# A two-helix minibinder on an Elstera phosphohydrolase

The starting design is an 82-residue minibinder that lays two helices against its target, a phosphohydrolase from Elstera.

Target sequence: MTALTLIPLPDAPAEGRGPWLQTHSGGRWYYLDPRPSDVVWRDIAQALGQVVRFAGHLSAPYSVAQHCVEVADLVSPDAAPYALLHDAHEAYLGDWPTPLKQALAAYGKRPALRHLEDVSALAIHRAAGLEFPPPPGIAAEVKYADGVLLATEARDLHPGAPQGLPGANHPLPRKLKPQRWANAADTWLERARILLPRMD

Starting design: DDDDDDDDEEAYEAFKRRYQEFFEEQKDEYNEEFEELKKEIEEEAADGDGLDDEELREAIEEAREDLEDQAVELMKEHFKDR

Predicted structure:
């Protein structure tokens, strides 16, 4: 019975805002009802520096924070703020590899995860003064650059140097060197101060 | 060792410039194409039996994703013979 595979997500409870994550700054991130006013940029930077890509299966830790900075550095200036934020919701949700999301889709659960990703991304983009979804031309530029970094990361950081990963594009002509997590977090935050229209 | 780092940085900056120049030329066209497609979907939804609000949102999202995929494929062709 497939009619029950999509359960509408609830509105926030009348009394409260539903389940929440305790953030580094002492605030709360409400997964069902995140708001721009909940955003603390240091929390995002701190968490992204400690969320590792490839579920930790690379030769050394490599953070989502560094990934976002690398994508932002590649794209044109008008796309750069969107590139920096394209995985910012993973500060709260973690990094779910593409094959894990595909496995969720096989059980009809991908729409729920996508909704949770989108409401967090919307709150973060609004806090930064950016559109969500991004304008289509910007989204395409960021998506291609994301695939460039995926291929580069696999080449330089994965012990098997896998080829043909879904979404991979032509890799950078420069070797990628992973940063320590704290440096990656600091760099992400410094880029946010430069790139984002609003930081409050 | 330093000479290798300089060559890598030069190659990276050349790749970055080529990348940014390509998208600088294409982005406005994709944005305009999407707005035209969105308008067509909205007009069709208004004319016949229509789409409910959720169906309309889904049709627009699908159109956005299709254009995004087309742009990515064009970019792959652009960089095919680097």
């Amino acid at each position: 019975m497939t009619a029950l595979t999509l359960i509408p997500l609830p509105d926030a409870p009348a009394e409260g805002r539903g389940p929440w994550l305790q953030t580094h700054s002492g605030g709360r991130w409400y997964y069902l009802d995140p708001r721009p006013s909940d955003v603390v940029w240091r929390d995002i930077a701190q968490a992204l520096g400690q969320v590792v890509r490839f579920a930790g299966h690379l030769s050394a830790p490599y953070s989502v924070a560094q990934h976002c900075v690398e994508v932002a550095d590649l794209v044109s200036p008008d796309a750069a703020p969107y590139a920096l934020l394209h995985d910012a919701h993973e500060a709260y949700l973690g990094d779910w590899p593409t094959p894990l999301k595909q496995a969720l889709a096989a059980y009809g659960k991908r729409p729920a995860l996508r909704h949770l990703e989108d409401v967090s991304a919307l709150a973060i983009h609004r806090a930064a003064g950016l559109e969500f979804p991004p304008p289509p031309g910007i989204a395409a530029e960021v998506k291609y650059a994301d695939g460039v970094l995926l291929a580069t990361e696999a080449r330089d950081l994965h012990p098997g140097a896998p080829q043909g990963l879904p979404g991979a594009n032509h890799p950078l002509p420069r070797k990628l060197k992973p940063q320590r997590w704290a440096n990656a977090a600091d760099t992400w935050l410094e880029r946010a101060r430069i790139l984002l229209p609003r930081m409050d | 060792d330093d000479d290798d780092d300089d060559d890598d940085e030069e190659a990276y900056e050349a790749f970055k410039r080529r990348y940014q120049e390509f998208f600088e030329e294409q982005k406005d066209e994709y944005n305009e194409e999407f707005e035209e497609l969105k308008k067509e979907i909205e007009e069709e939804a208004a004319d016949g039996d229509g789409l409910d609000d959720e169906e309309l949102r889904e049709a627009i999202e699908e159109a956005r994703e299709d254009l995004e995929d087309q742009a990515v494929e064009l970019m792959k062709e652009h960089f095919k013979d680097r």

Helix 1 runs from the target's loop around Arg174, past Leu74, to Pro136. Helix 2 returns alongside the target helix bearing Ala140, Lys143 and Tyr144. All structures and effects described here are predictions from a model, untested by experiment. Each mutant is made from the incumbent, the best design so far, and compared with it.

## The middle of the helices

What happens with Y19K/R64Q? The mutant is predicted to bind worse. In helix 1, Tyr19 nestles among target Leu74, Val75, Glu141, Tyr144 and Ala145, whereas lysine reaches only Tyr144. In helix 2, Gln64 loses arginine's hydrogen bond to the backbone of target Pro134 and only skims the nearby prolines. Either edit could be responsible.

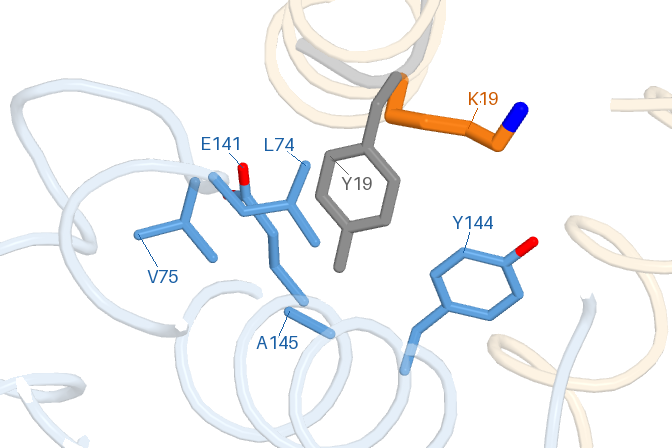
Y19K beside target Leu74, Glu141 and Tyr144, with the old side chain gray, the new one orange and target residues blue. These views use one predicted model apiece and draw its polar contacts as dashes; a bond that most other predictions lack is treated as absent in the text.

And Y19N/R64Y, at the same positions? Predicted affinity increases, making this the incumbent. Asn19 hardly reaches the target, but Tyr64 keeps the backbone hydrogen bond and lies against target Pro133, Pro134, Pro136 and Ala139. Aromatic rings generally suit proline surfaces, though these contacts do not settle which edit brings the gain.

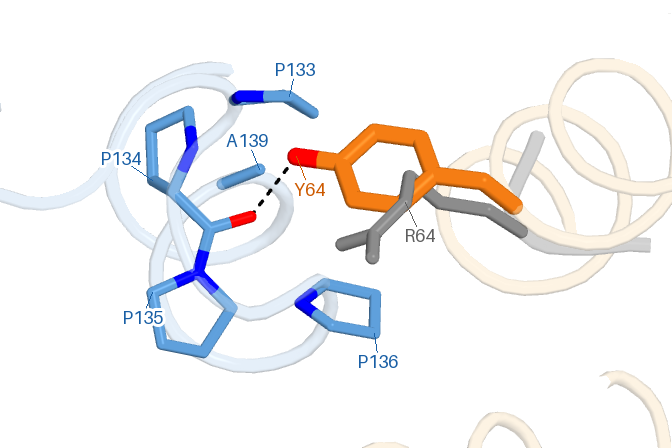
R64Y beside target Pro133, Pro134, Pro136 and Ala139.

## The ends of the interface

How does F34M/R57K fare? The modelled interface deteriorates sharply. Met34 meets target Pro136 as phenylalanine did, while Lys57 trades arginine's contacts with target Leu6 and Pro8 for Ile7. Farther off, binder Lys27 loses its hold on target Gly137, Ile138 and Glu141. The local changes hardly explain so large a drop.

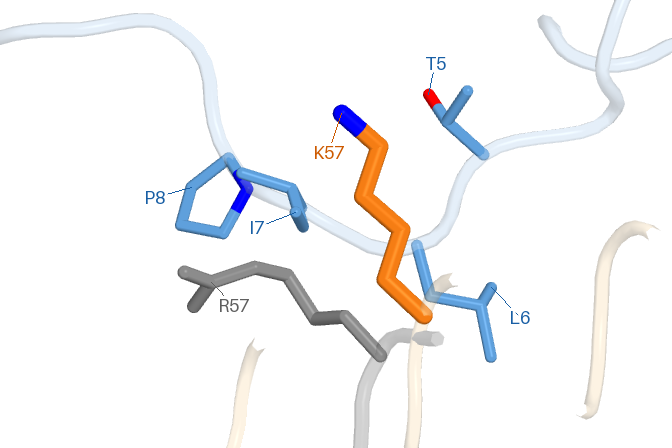
R57K beside target Leu6, Ile7 and Pro8.

What about D4Y/K76R, near the binder's termini? This mutant is predicted to bind better, and both edits carry forward. Asp4 had no steady partner; Tyr4 rests against target Arg174 and Lys177 and hydrogen-bonds to the Lys175 backbone. Arg76 stays on target Tyr144 and turns lysine's simple contact with Asn169 into a hydrogen bond. Either new attachment may help secure this end.

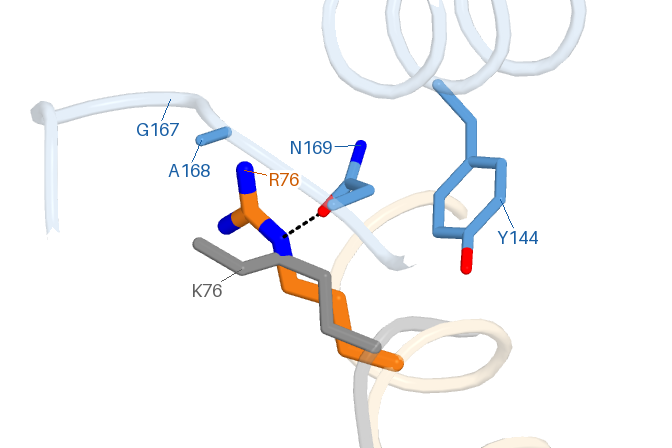
K76R beside target Tyr144 and Asn169.

## Helix 2 and its surroundings

What do the aromatic rings of I60F/V72F do? Predicted affinity decreases. Phe60 reaches target Leu6, where isoleucine had no steady contact. Phe72 keeps valine's contact with target Lys143 but exchanges Ala140 for Tyr144, and binder Phe23 also leaves Ala140. The added bulk may disturb the fit over that alanine.

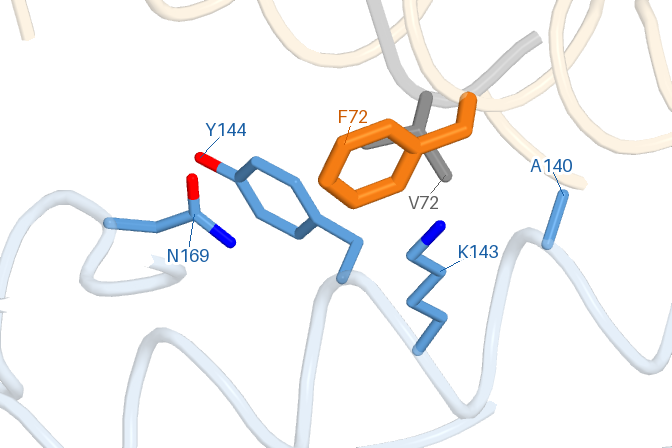
V72F beside target Ala140, Lys143 and Tyr144.

Suppose K38T/R57L removes two positive charges: what follows? The mutant is predicted to bind worse. Neither residue at binder position 38 holds the target, and position 57 merely shifts from grazing target Leu4 and Thr5 to grazing Pro8. Binder Arg76 slips off target Tyr144, but the contacts offer no clear cause.

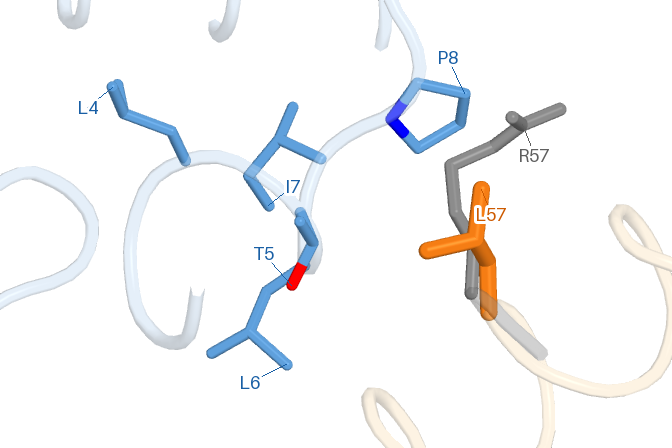
R57L beside the target stretch from Leu4 to Pro8.

## The charged flanks

Where does Y12L/E65Q leave us? Predicted affinity is about unchanged. In helix 1, Leu12 touches target Leu172 and Arg174 just as tyrosine did. In helix 2, Gln65 gives up the salt bridge to target Arg114. Neither the ring nor that bridge appears essential.

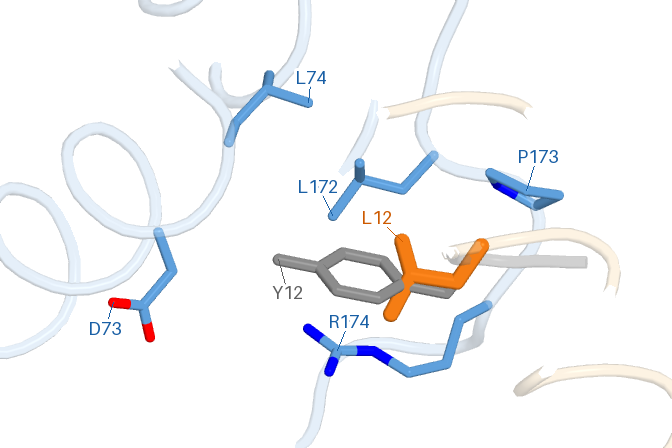
Y12L beside target Leu172 and Arg174.

What if neighbouring acids trade lengths, in E68D/D69E? The modelled interface deteriorates. The salt bridge to target Lys143 passes from binder position 69 to Asp68, which also hydrogen-bonds to the Ala140 backbone. Meanwhile binder Lys27 loses its links to target Ser76 and Glu141, and binder Arg76 leaves Tyr144. With net charge constant, geometry is the likely problem.

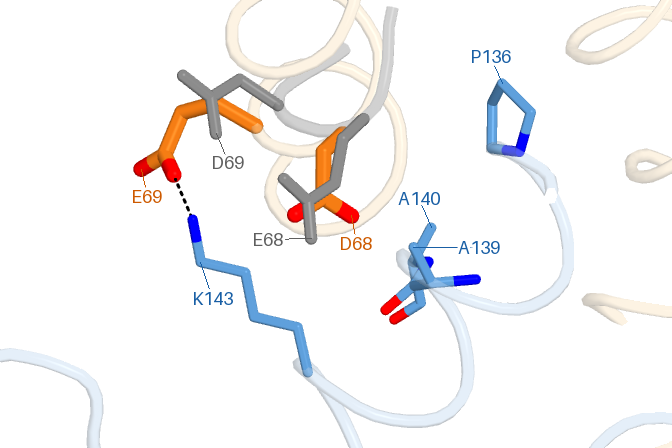
E68D/D69E beside target Ala139, Ala140 and Lys143.

How does Y64R/F79M compare? It is predicted to bind about as well, and the incumbent stays. Arg64 covers less of the target's prolines than tyrosine but retains the bond to the Pro134 backbone. Met79, like phenylalanine, only brushes target Tyr144. At position 64, that hydrogen bond may matter more than the ring.

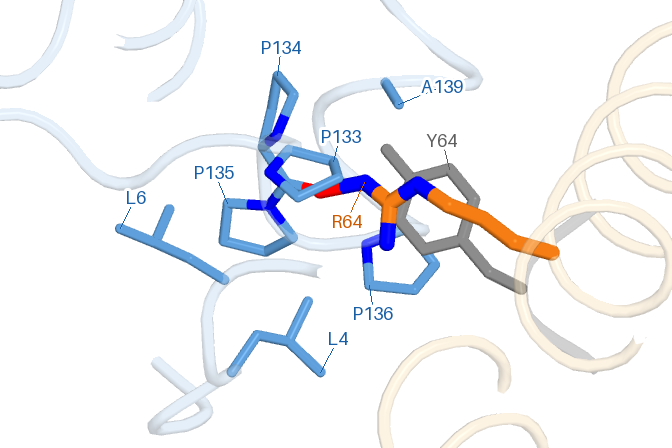
Y64R beside target Pro133, Pro134 and Pro136.

What comes of Y12F/E68Q? The modelled interface is no better or worse. Phe12 keeps tyrosine's partners and adds target Leu74. Gln68 remains over target Ala139 and Ala140 while releasing Lys143, suggesting that this position can do without its charge.

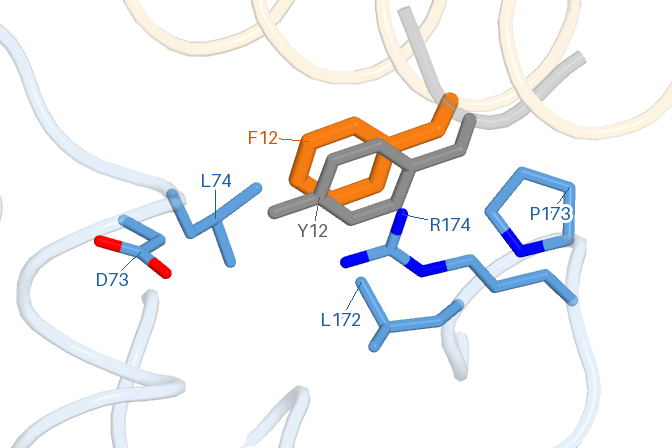
Y12F beside target Leu74, Leu172 and Arg174.

## The target's C-terminal loop and central helix

What is the effect of Y4D/M75I? Predicted affinity decreases steeply. Asp4 abandons tyrosine's contacts with target Arg174, Lys175 and Lys177. Ile75 keeps methionine's contact with target Tyr144 and gains Ala140, which binder Phe23 loses. Releasing the loop plausibly costs much, given the gain when Tyr4 arrived, but the branched isoleucine may share the blame.

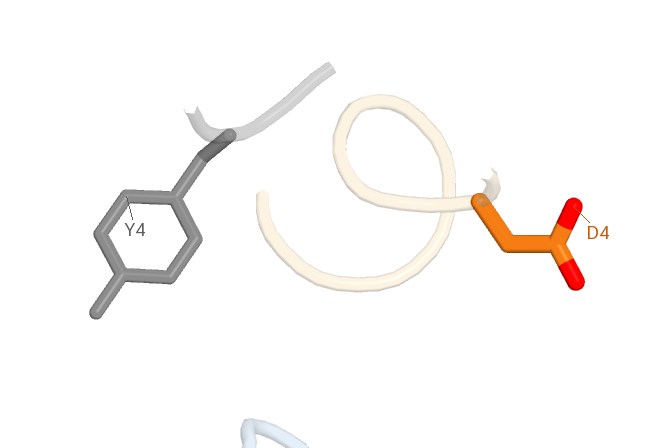
Y4D, with the old binder laid onto the new pose and no target residue close enough to draw.

How does the centre respond to F23W/V72T? Predicted affinity holds roughly level. Trp23 occupies phenylalanine's place against target Ala140, Glu141 and Tyr144, and Thr72 matches valine's contacts with Ala140 and Lys143. Keeping an aromatic face at one position and a small branched shape at the other seems sufficient.

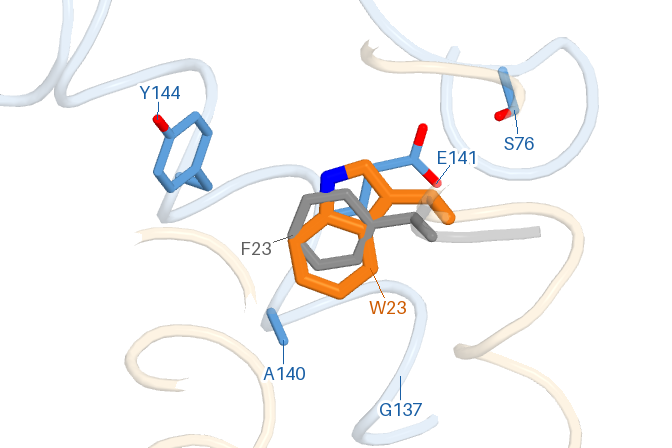
F23W beside target Ala140, Glu141 and Tyr144.

And Y12F/E65D? This mutant is predicted to bind much like the incumbent. Phe12 still lies against target Leu172 and Arg174, and the shorter Asp65 still bridges to target Arg114. The hydroxyl of binder Tyr12 again looks dispensable.

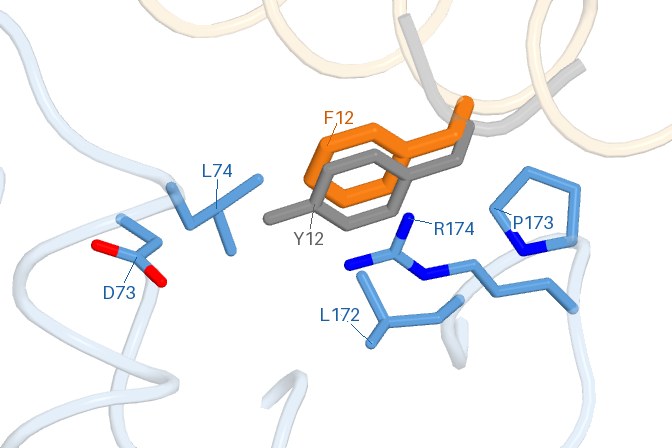
Y12F beside target Leu172, Pro173 and Arg174.

What happens when F15Y/F34Y adds hydroxyls to helix 1? The modelled interface deteriorates. Both rings keep their partners, and Tyr15 even adds target Pro171 and a hydrogen bond to the His170 backbone. Elsewhere, binder Lys27 loses its bridge to target Glu141, and binder Arg76 leaves Tyr144. Removing water from a hydroxyl in nonpolar surroundings may cost more than a new bond repays.

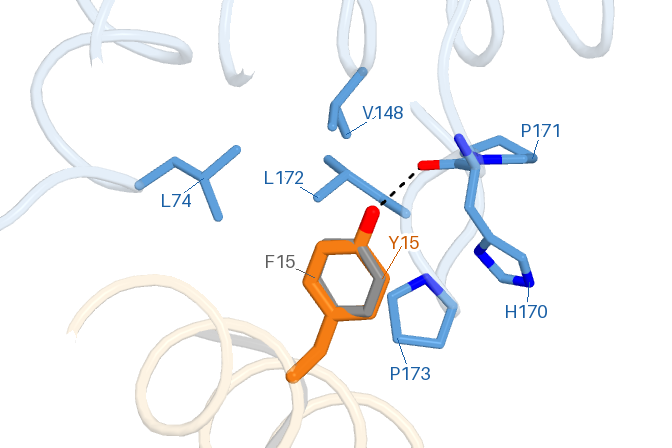
F15Y beside target Leu74, Val148, His170 and Leu172.

## Around target Pro136 and Ala140

What do two valines, Y30V/E68V, bring? The modelled interface improves, and this mutant becomes the incumbent. Tyr30 only grazed target Pro136 and Gly137, whereas Val30 settles against them. Val68 keeps target Ala139 and Ala140 and exchanges Lys143 for Pro136. This patch of small, uncharged residues probably suits compact hydrophobic partners, although the two edits cannot be separated.

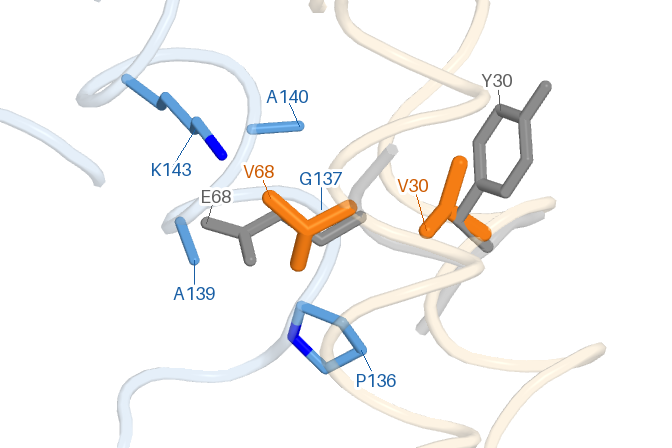
Y30V/E68V beside target Pro136, Gly137, Ala139 and Ala140.

## The rim and the neighbouring core

Where does E24N/R82Y land? Predicted affinity scarcely moves, so neither edit is kept. Asn24 gains a hydrogen bond to target Ser76 where glutamate had no steady contact, and the binder's terminal residue stays unengaged. A polar bond at the rim may offer little over bonding with water.

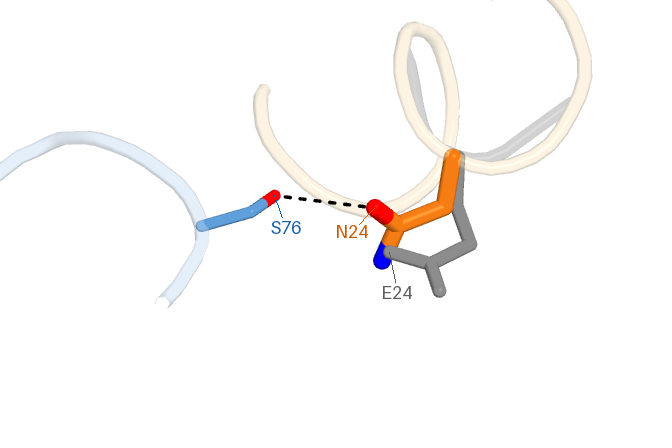
E24N beside target Ser76.

What should we expect from A71F/M75I in helix 2? It is predicted to bind worse. Phe71 presses against target Gly137 and Ala140, where alanine made only glancing contact, and Ile75 stays on Tyr144. Binder Phe23 loses target Ala140, as in the earlier Ile75 mutant, suggesting disturbed central packing.

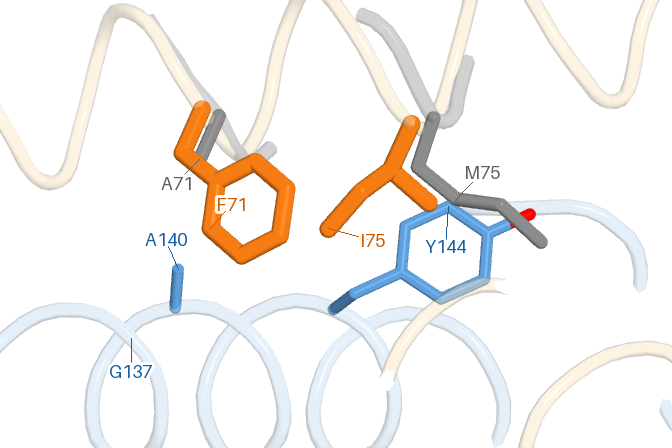
A71F/M75I beside target Gly137, Ala140 and Tyr144.

And with a different companion, in E61R/A71F? The modelled interface is about as good as the incumbent's. Phe71 again meets target Gly137 and Ala140. Arg61, replacing an unengaged glutamate, bridges to target Asp118 but approaches the like-charged Arg114, so those effects may cancel. The comparison points toward M75I as the previous mutant's liability without proving it.

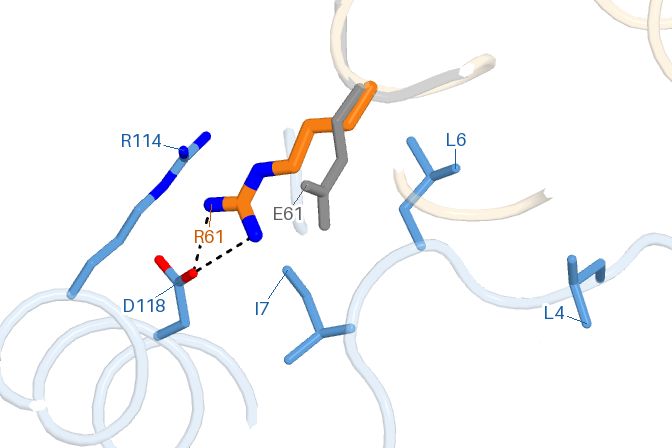
E61R beside target Arg114 and Asp118.

## The whole interface

The best design carries D4Y/Y19N/Y30V/R64Y/E68V/K76R and is predicted to bind far better than the start, with a confidently modelled interface.

Final design: DDDYDDDDEEAYEAFKRRNQEFFEEQKDEVNEEFEELKKEIEEEAADGDGLDDEELREAIEEAYEDLVDQAVELMREHFKDR

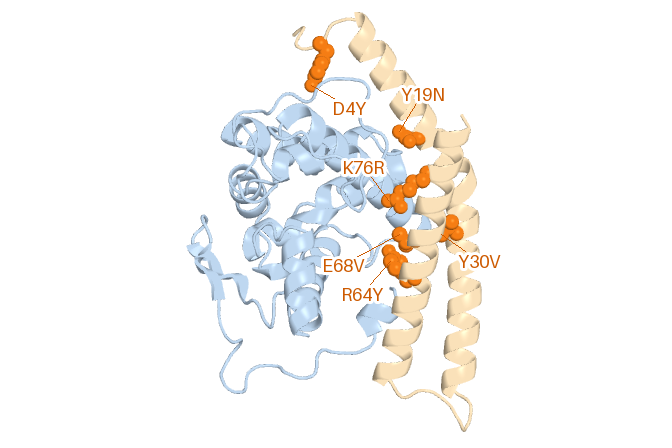
The final complex, with the target pale blue, the binder pale orange and side chains that differ from the start as orange spheres.

What, then, does this target want? Along its C-terminal loop, the predictions favor binder Tyr4, Phe15 and an aromatic residue or leucine at position 12. Around target Pro136, they favor compact Val30 and Val68, together with Phe34 and a tyrosine or arginine at 64 that bonds to the Pro134 backbone.

Over the target's central helix, the preferred binder residues are an aromatic at 23, a small branched side chain at 72, flexible Met75, and Arg76 reaching target Asn169. Binder Lys27 and Asp69 supply salt bridges, while Lys16, Gln20 and Asn31 hydrogen-bond to the target backbone; of these, only Asp69 was varied.

Because edits came in pairs, the warnings are tentative. The predictions disfavor a bulky ring at binder position 72, aspartate at 4, isoleucine at 75, added hydroxyls at 15 and 34, and swapped acids at 68 and 69. They also favor keeping Arg57, since both mutants that replace it lose predicted affinity despite its shifting contacts.